The nanobody covered a largely hydrophobic patch on bacterial thioredoxin, made up of an exposed tryptophan, the adjoining cysteine and prolines of the active site, and two neighboring loops.

Target sequence: MATVTVTEKTFNKTIEKGVTLIDFWATWCPPCQMQSPVLEELSNDLEGKVTIGKVDVDQEQNLAAQYQIQSIPTLLIFKDGQLVQSLVGFNPKPNLENVLAQYM

Starting nanobody sequence: EVQLLESGGGEVQPGGSLRLSCAASGFTFSDYYMHWYRQAPGKQREWVSTIVSDGSTYYAESVKGRFTISRDNAKNTLYLQMSSLRAEDTAVYYCARRLGFYLVGKVWGQGTLVTVKP

Residues are numbered sequentially along each chain, without an antibody numbering scheme. All structures were modeled, and every statement about binding is a prediction drawn from those models rather than a measurement.

At the start, target Trp28 lay against binder Tyr33, His35, Trp47, Thr50, Tyr58, Arg98 and Leu103. Target Asp58 formed a salt bridge with binder Arg98 and a hydrogen bond with binder Tyr37. The binder's CDR3 loop paired, backbone to backbone, with target Gln70 and Ile72. Each mutant was made from the best nanobody so far, called the working design, and compared with it.

## Thr50Leu and Tyr58Phe

Both substitutions changed CDR2 residues that rested against target Trp28. The pair was a predicted loser for binding and was dropped. The mutant could not be placed reliably on the target, so no contacts were available to explain the result or separate the two changes.

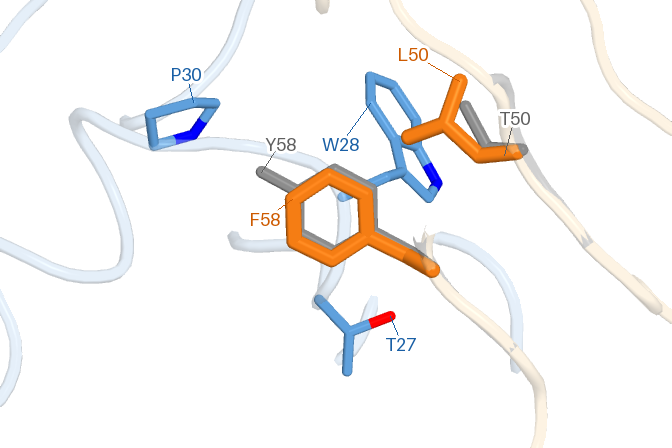
Thr50Leu and Tyr58Phe are laid onto the earlier design's pose, with old side chains in gray, new ones in orange, and target Thr27, Trp28 and Pro30 in blue. The close-ups each come from a single predicted structure, whose polar contacts are dashed; the description keeps to bonds found in a majority of the models.

## Phe101His

In CDR3, Phe101 touched target Cys29, Pro30, Pro31 and Ile72, and shared a backbone hydrogen bond with the last. With histidine here, predicted binding went up, and the mutant became the working design. His101 kept the backbone bond and the packing against target Cys29 and Pro31, while adding a hydrogen bond to the Ile72 backbone. A polar side chain may suit this spot, where target backbone is exposed.

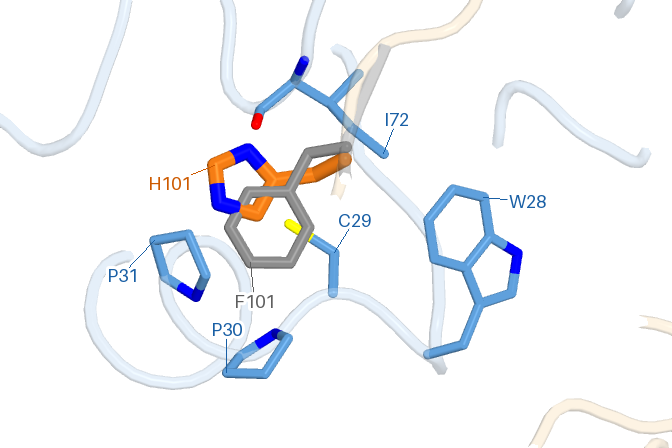
Phe101His is shown with target Cys29, Pro30, Pro31 and Ile72.

## Tyr102Ser and Leu103Val

Further along CDR3, Tyr102 lay against target Ser71, while Leu103 sat among target Trp28, Val57, Ile69, Gln70 and Ile72. Shortening both was predicted to be detrimental, and neither substitution was kept. Ser102 hydrogen-bonded to the backbone of target Gln70, but Val103 no longer reached the tryptophan, and a backbone hydrogen bond from binder Arg45 to target Gln61 disappeared. Valine may have underfilled the hydrophobic pocket, although this pair alone could not show that.

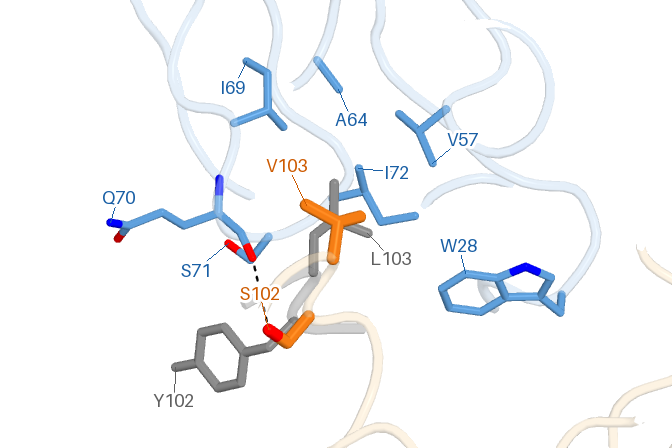
Tyr102Ser and Leu103Val are shown with target Trp28, Val57 and Ile69 through Ile72.

## Leu103Thr

Besides filling that pocket, binder Leu103 made a backbone hydrogen bond with target Gln70. Threonine gave a looser predicted binder than the working design and was discarded. It only grazed target Trp28, Gln70 and Ser71. Binder His101 lost its packing against target Cys29 and Pro31, while binder Tyr102 moved onto the target's prolines and Ile72 backbone. The smaller, more polar residue apparently failed to anchor the loop.

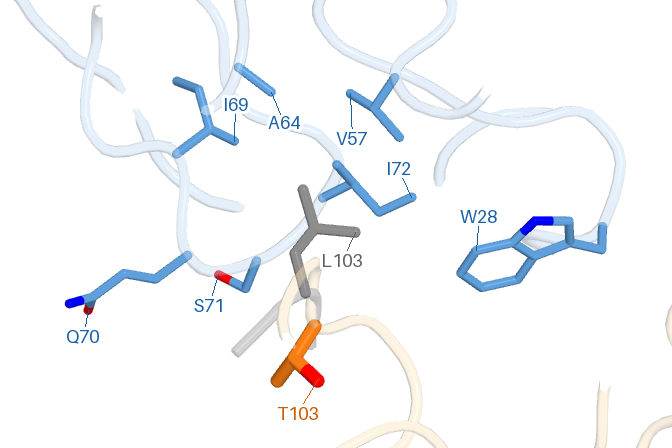
Leu103Thr is shown among target Trp28, Val57, Ile69, Gln70 and Ile72.

## Tyr102Ser

This substitution, now made alone, removed the binder ring that lay against target Ser71. Binding was expected to be on par with that of the working design, which stayed unchanged. Ser102 again bonded to the backbone of target Gln70, and the bond from binder Arg45 again vanished. Since these changes were tolerated, Leu103Val was the likely cause of the earlier pair's decline.

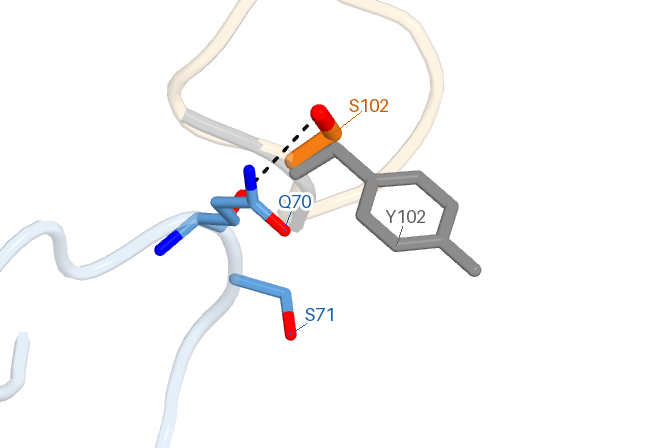
Tyr102Ser is shown beside target Gln70 and Ser71.

## His101Asn and Tyr102Arg

Binder His101 touched target Cys29 and Pro31 and bonded to Ile72, while binder Tyr102 touched target Ser71. The pair was a predicted winner for binding, and both substitutions were carried forward. Asn101 lost histidine's extra hydrogen bond but kept the other contacts and added packing against target Ile72. Arg102 merely brushed target Gln70 and Ser71. The compact amide may have fitted better, but neither substitution could be credited alone.

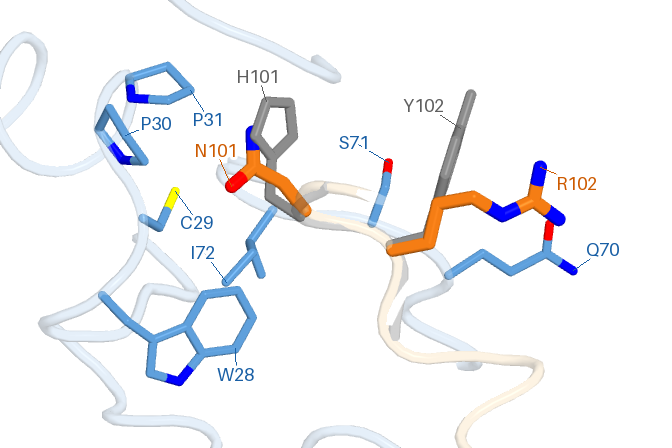
His101Asn and Tyr102Arg are shown with target Cys29, Pro31, Ser71 and Ile72.

## Tyr58Phe

This substitution removed the hydroxyl from a CDR2 ring that leaned on target Trp28. Predicted binding was flat, and tyrosine was retained. Phenylalanine made the same contact, suggesting that the hydroxyl mattered little. This also pointed to Thr50Leu as the liability in the first mutant, perhaps through crowding, although the working design had since changed.

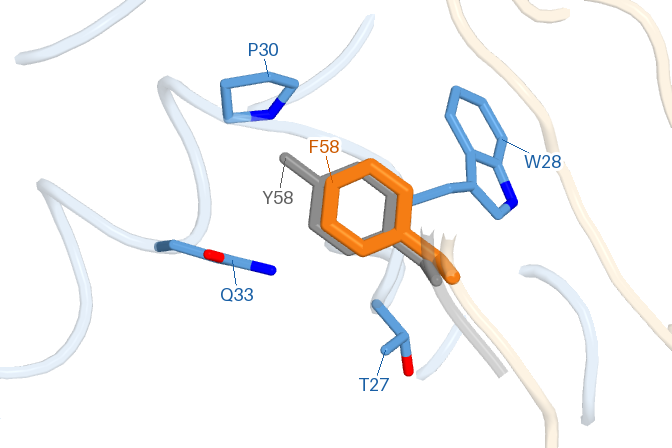
Tyr58Phe is shown near target Thr27, Trp28, Pro30 and Gln33.

## Leu103Thr beside Asn101 and Arg102

Binder Leu103 still occupied its pocket and bonded to target Gln70 when threonine was tried again. The substitution was predicted to be strongly detrimental and was rejected. Thr103 made only glancing contact, and binder Arg102 took over target Pro31 and the Ile72 backbone bond from binder Asn101. A similar slippage in two backgrounds supported the idea that leucine held CDR3 in register.

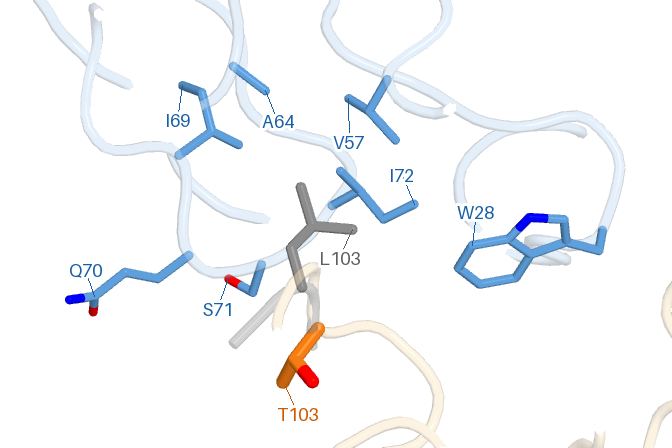
Leu103Thr is shown with target Trp28, Val57 and Ile69 through Ile72.

## Val52Thr and Ser53Asp

In CDR2, Val52 scarcely reached target Trp28, and Ser53 had no persistent partner on the target. The mutant was a tighter predicted binder than the working design and replaced it. Neither new residue made lasting contact with the target, so the contacts did not explain the gain.

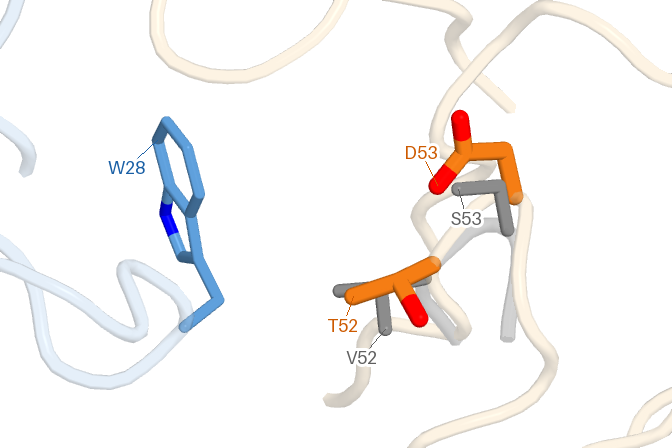
Val52Thr and Ser53Asp are shown with target Trp28.

## Tyr33Leu

In the working design, Tyr33 of CDR1 lay against both target Trp28 and Pro30. With leucine, binding was expected to be far weaker, so tyrosine stayed. Leu33 still touched the tryptophan but lost the proline, and binder Tyr58 gained a contact with target Thr27. The broad aromatic ring probably spanned the two target rings in a way that a shorter, branched side chain could not.

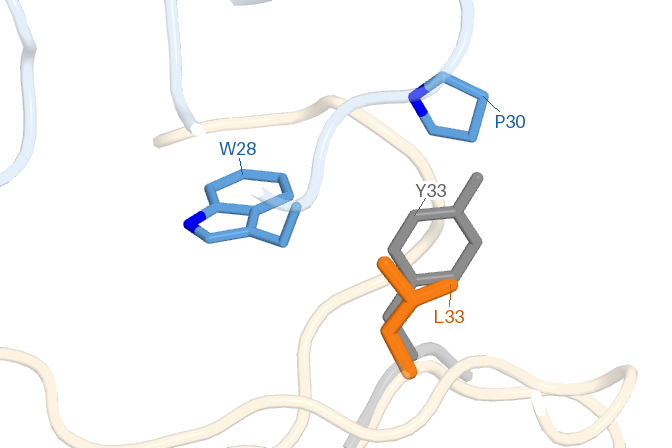
Tyr33Leu is shown beside target Trp28 and Pro30.

## Leu103Met and Val104Gln

These CDR3 substitutions replaced the pocket leucine and the adjacent valine, which rested on target Gln70. The pair came out a loser for predicted binding and was set aside. Met103 kept the backbone bond and most of the pocket contacts, but exchanged target Trp28 for Ser71. Gln104 only skimmed target Gln70. Either loss of packing could have contributed.

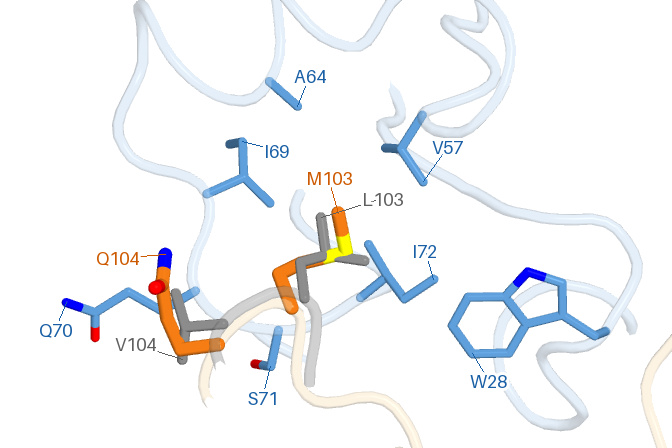
Leu103Met and Val104Gln are shown with target Trp28, Val57, Gln70 and Ser71.

## Asn101Leu and Arg102Ser

Binder Asn101 nestled against target Cys29, Pro31 and Ile72, whereas binder Arg102 hardly met the target. Predicted binding stayed level, and the working design was retained. Leu101 touched target Trp28, Cys29 and Pro31 and preserved the backbone bond to Ile72, while Ser102 remained peripheral. In this pairing, at least, position 101 did not appear to need a polar side chain.

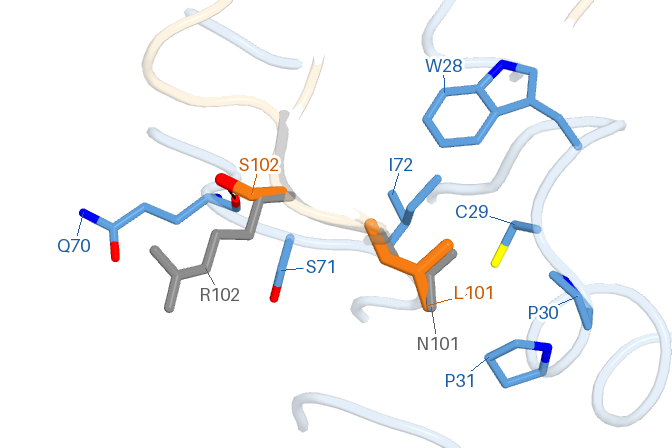
Asn101Leu and Arg102Ser are shown with target Trp28, Cys29, Pro31, Ser71 and Ile72.

## Asn101Asp

This substitution turned the binder amide beside target Cys29, Pro31 and Ile72 into a carboxylate of similar size. It was predicted to be highly detrimental to binding and was not kept. Asp101 held on to target Ile72, backbone bond included, but lost the cysteine and proline. A charge on so short a side chain probably could not stay hydrated while packing against this nonpolar surface.

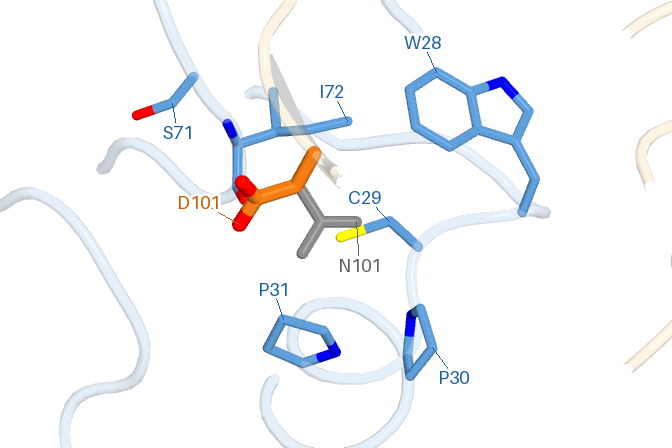
Asn101Asp is shown near target Cys29, Pro31 and Ile72.

## Tyr58Met and Arg102His

Binder Tyr58 by now touched target Trp28 and Pro30, while binder Arg102 brushed target Gln70 and Ser71. The mutant was modeled as a looser binder than the working design and was dropped. Met58 kept only the tryptophan contact, and His102 was as marginal as arginine had been. Losing the proline contact was the visible change, but that did not establish it as the cause.

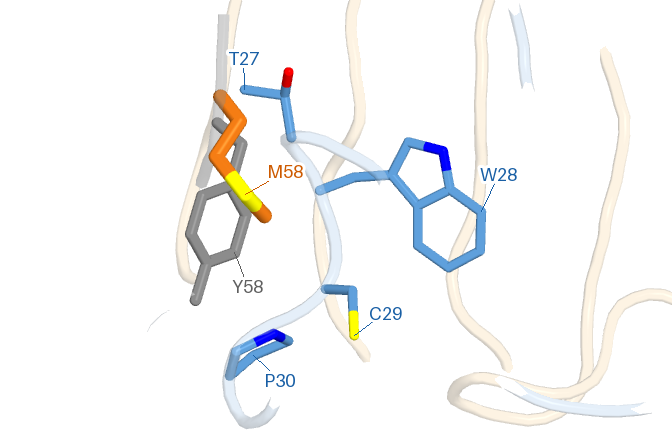
Tyr58Met is shown with target Thr27, Trp28, Cys29 and Pro30.

## Tyr58Asn and Asn101Glu

These substitutions replaced the binder ring on target Trp28 and Pro30 and the binder amide on target Cys29, Pro31 and Ile72. Binding was expected to be about equal to that of the working design, which stayed in place. Glu101 preserved all of asparagine's contacts, perhaps because it was long enough, unlike aspartate, to pack while holding its charge toward water. Asn58 touched only target Trp28, so the proline contact was either dispensable or offset by the other substitution.

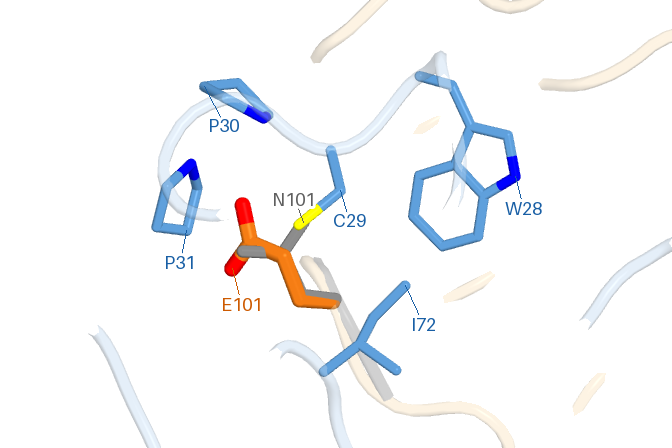
Asn101Glu is shown with target Cys29, Pro31 and Ile72.

## Tyr58Arg and Arg98Lys

Both original binder residues flanked target Trp28, with Tyr58 also reaching target Pro30 and Arg98 forming the salt bridge to target Asp58. The pair was a predicted loser for binding and was discarded. Both new residues still touched the tryptophan. Arg58 traded the proline for a hydrogen bond to the backbone of target Thr27, and Lys98 made no salt bridge despite its positive charge. The missing bridge was a plausible cause, though Arg98Lys was never tried alone.

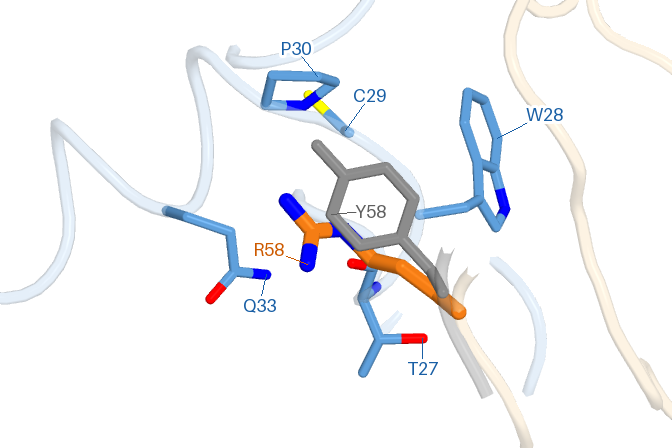
Tyr58Arg is shown near target Thr27, Trp28 and Pro30.

## The resulting design

The best design carried Val52Thr, Ser53Asp, Phe101Asn and Tyr102Arg. It was predicted to bind far better than the starting nanobody, with moderate confidence in the modeled interface.

Final sequence: EVQLLESGGGEVQPGGSLRLSCAASGFTFSDYYMHWYRQAPGKQREWVSTITDDGSTYYAESVKGRFTISRDNAKNTLYLQMSSLRAEDTAVYYCARRLGNRLVGKVWGQGTLVTVKP

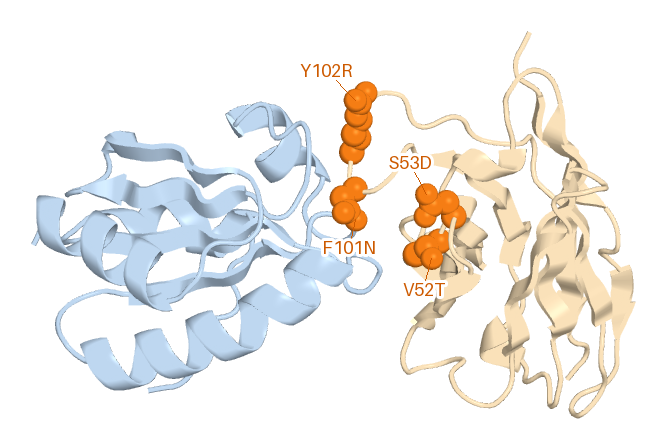
The whole final complex is shown with the target in pale blue, the binder in pale orange, and side chains that differ from the start as orange spheres.

The predictions favored a binder that surrounded target Trp28, engaged target Asp58 through Tyr37 and Arg98, and paired its CDR3 backbone with target Gln70 and Ile72. The clearest preferences in the binder were tyrosine at 33, spanning target Trp28 and Pro30, and leucine at 103, filling the hydrophobic pocket. Position 101 suited side chains that packed against target Cys29 and Pro31, with asparagine, leucine and glutamate all appearing in comparable designs. Position 102 tolerated variety, and position 58 could spare its hydroxyl. Threonine at 52 and aspartate at 53 were favored together, for no evident reason.

The predictions argued most firmly against leucine at binder position 33, aspartate at 101 and threonine at 103. Less directly, paired substitutions counseled against leucine at 50, valine or methionine at 103, and giving up the Arg98 salt bridge.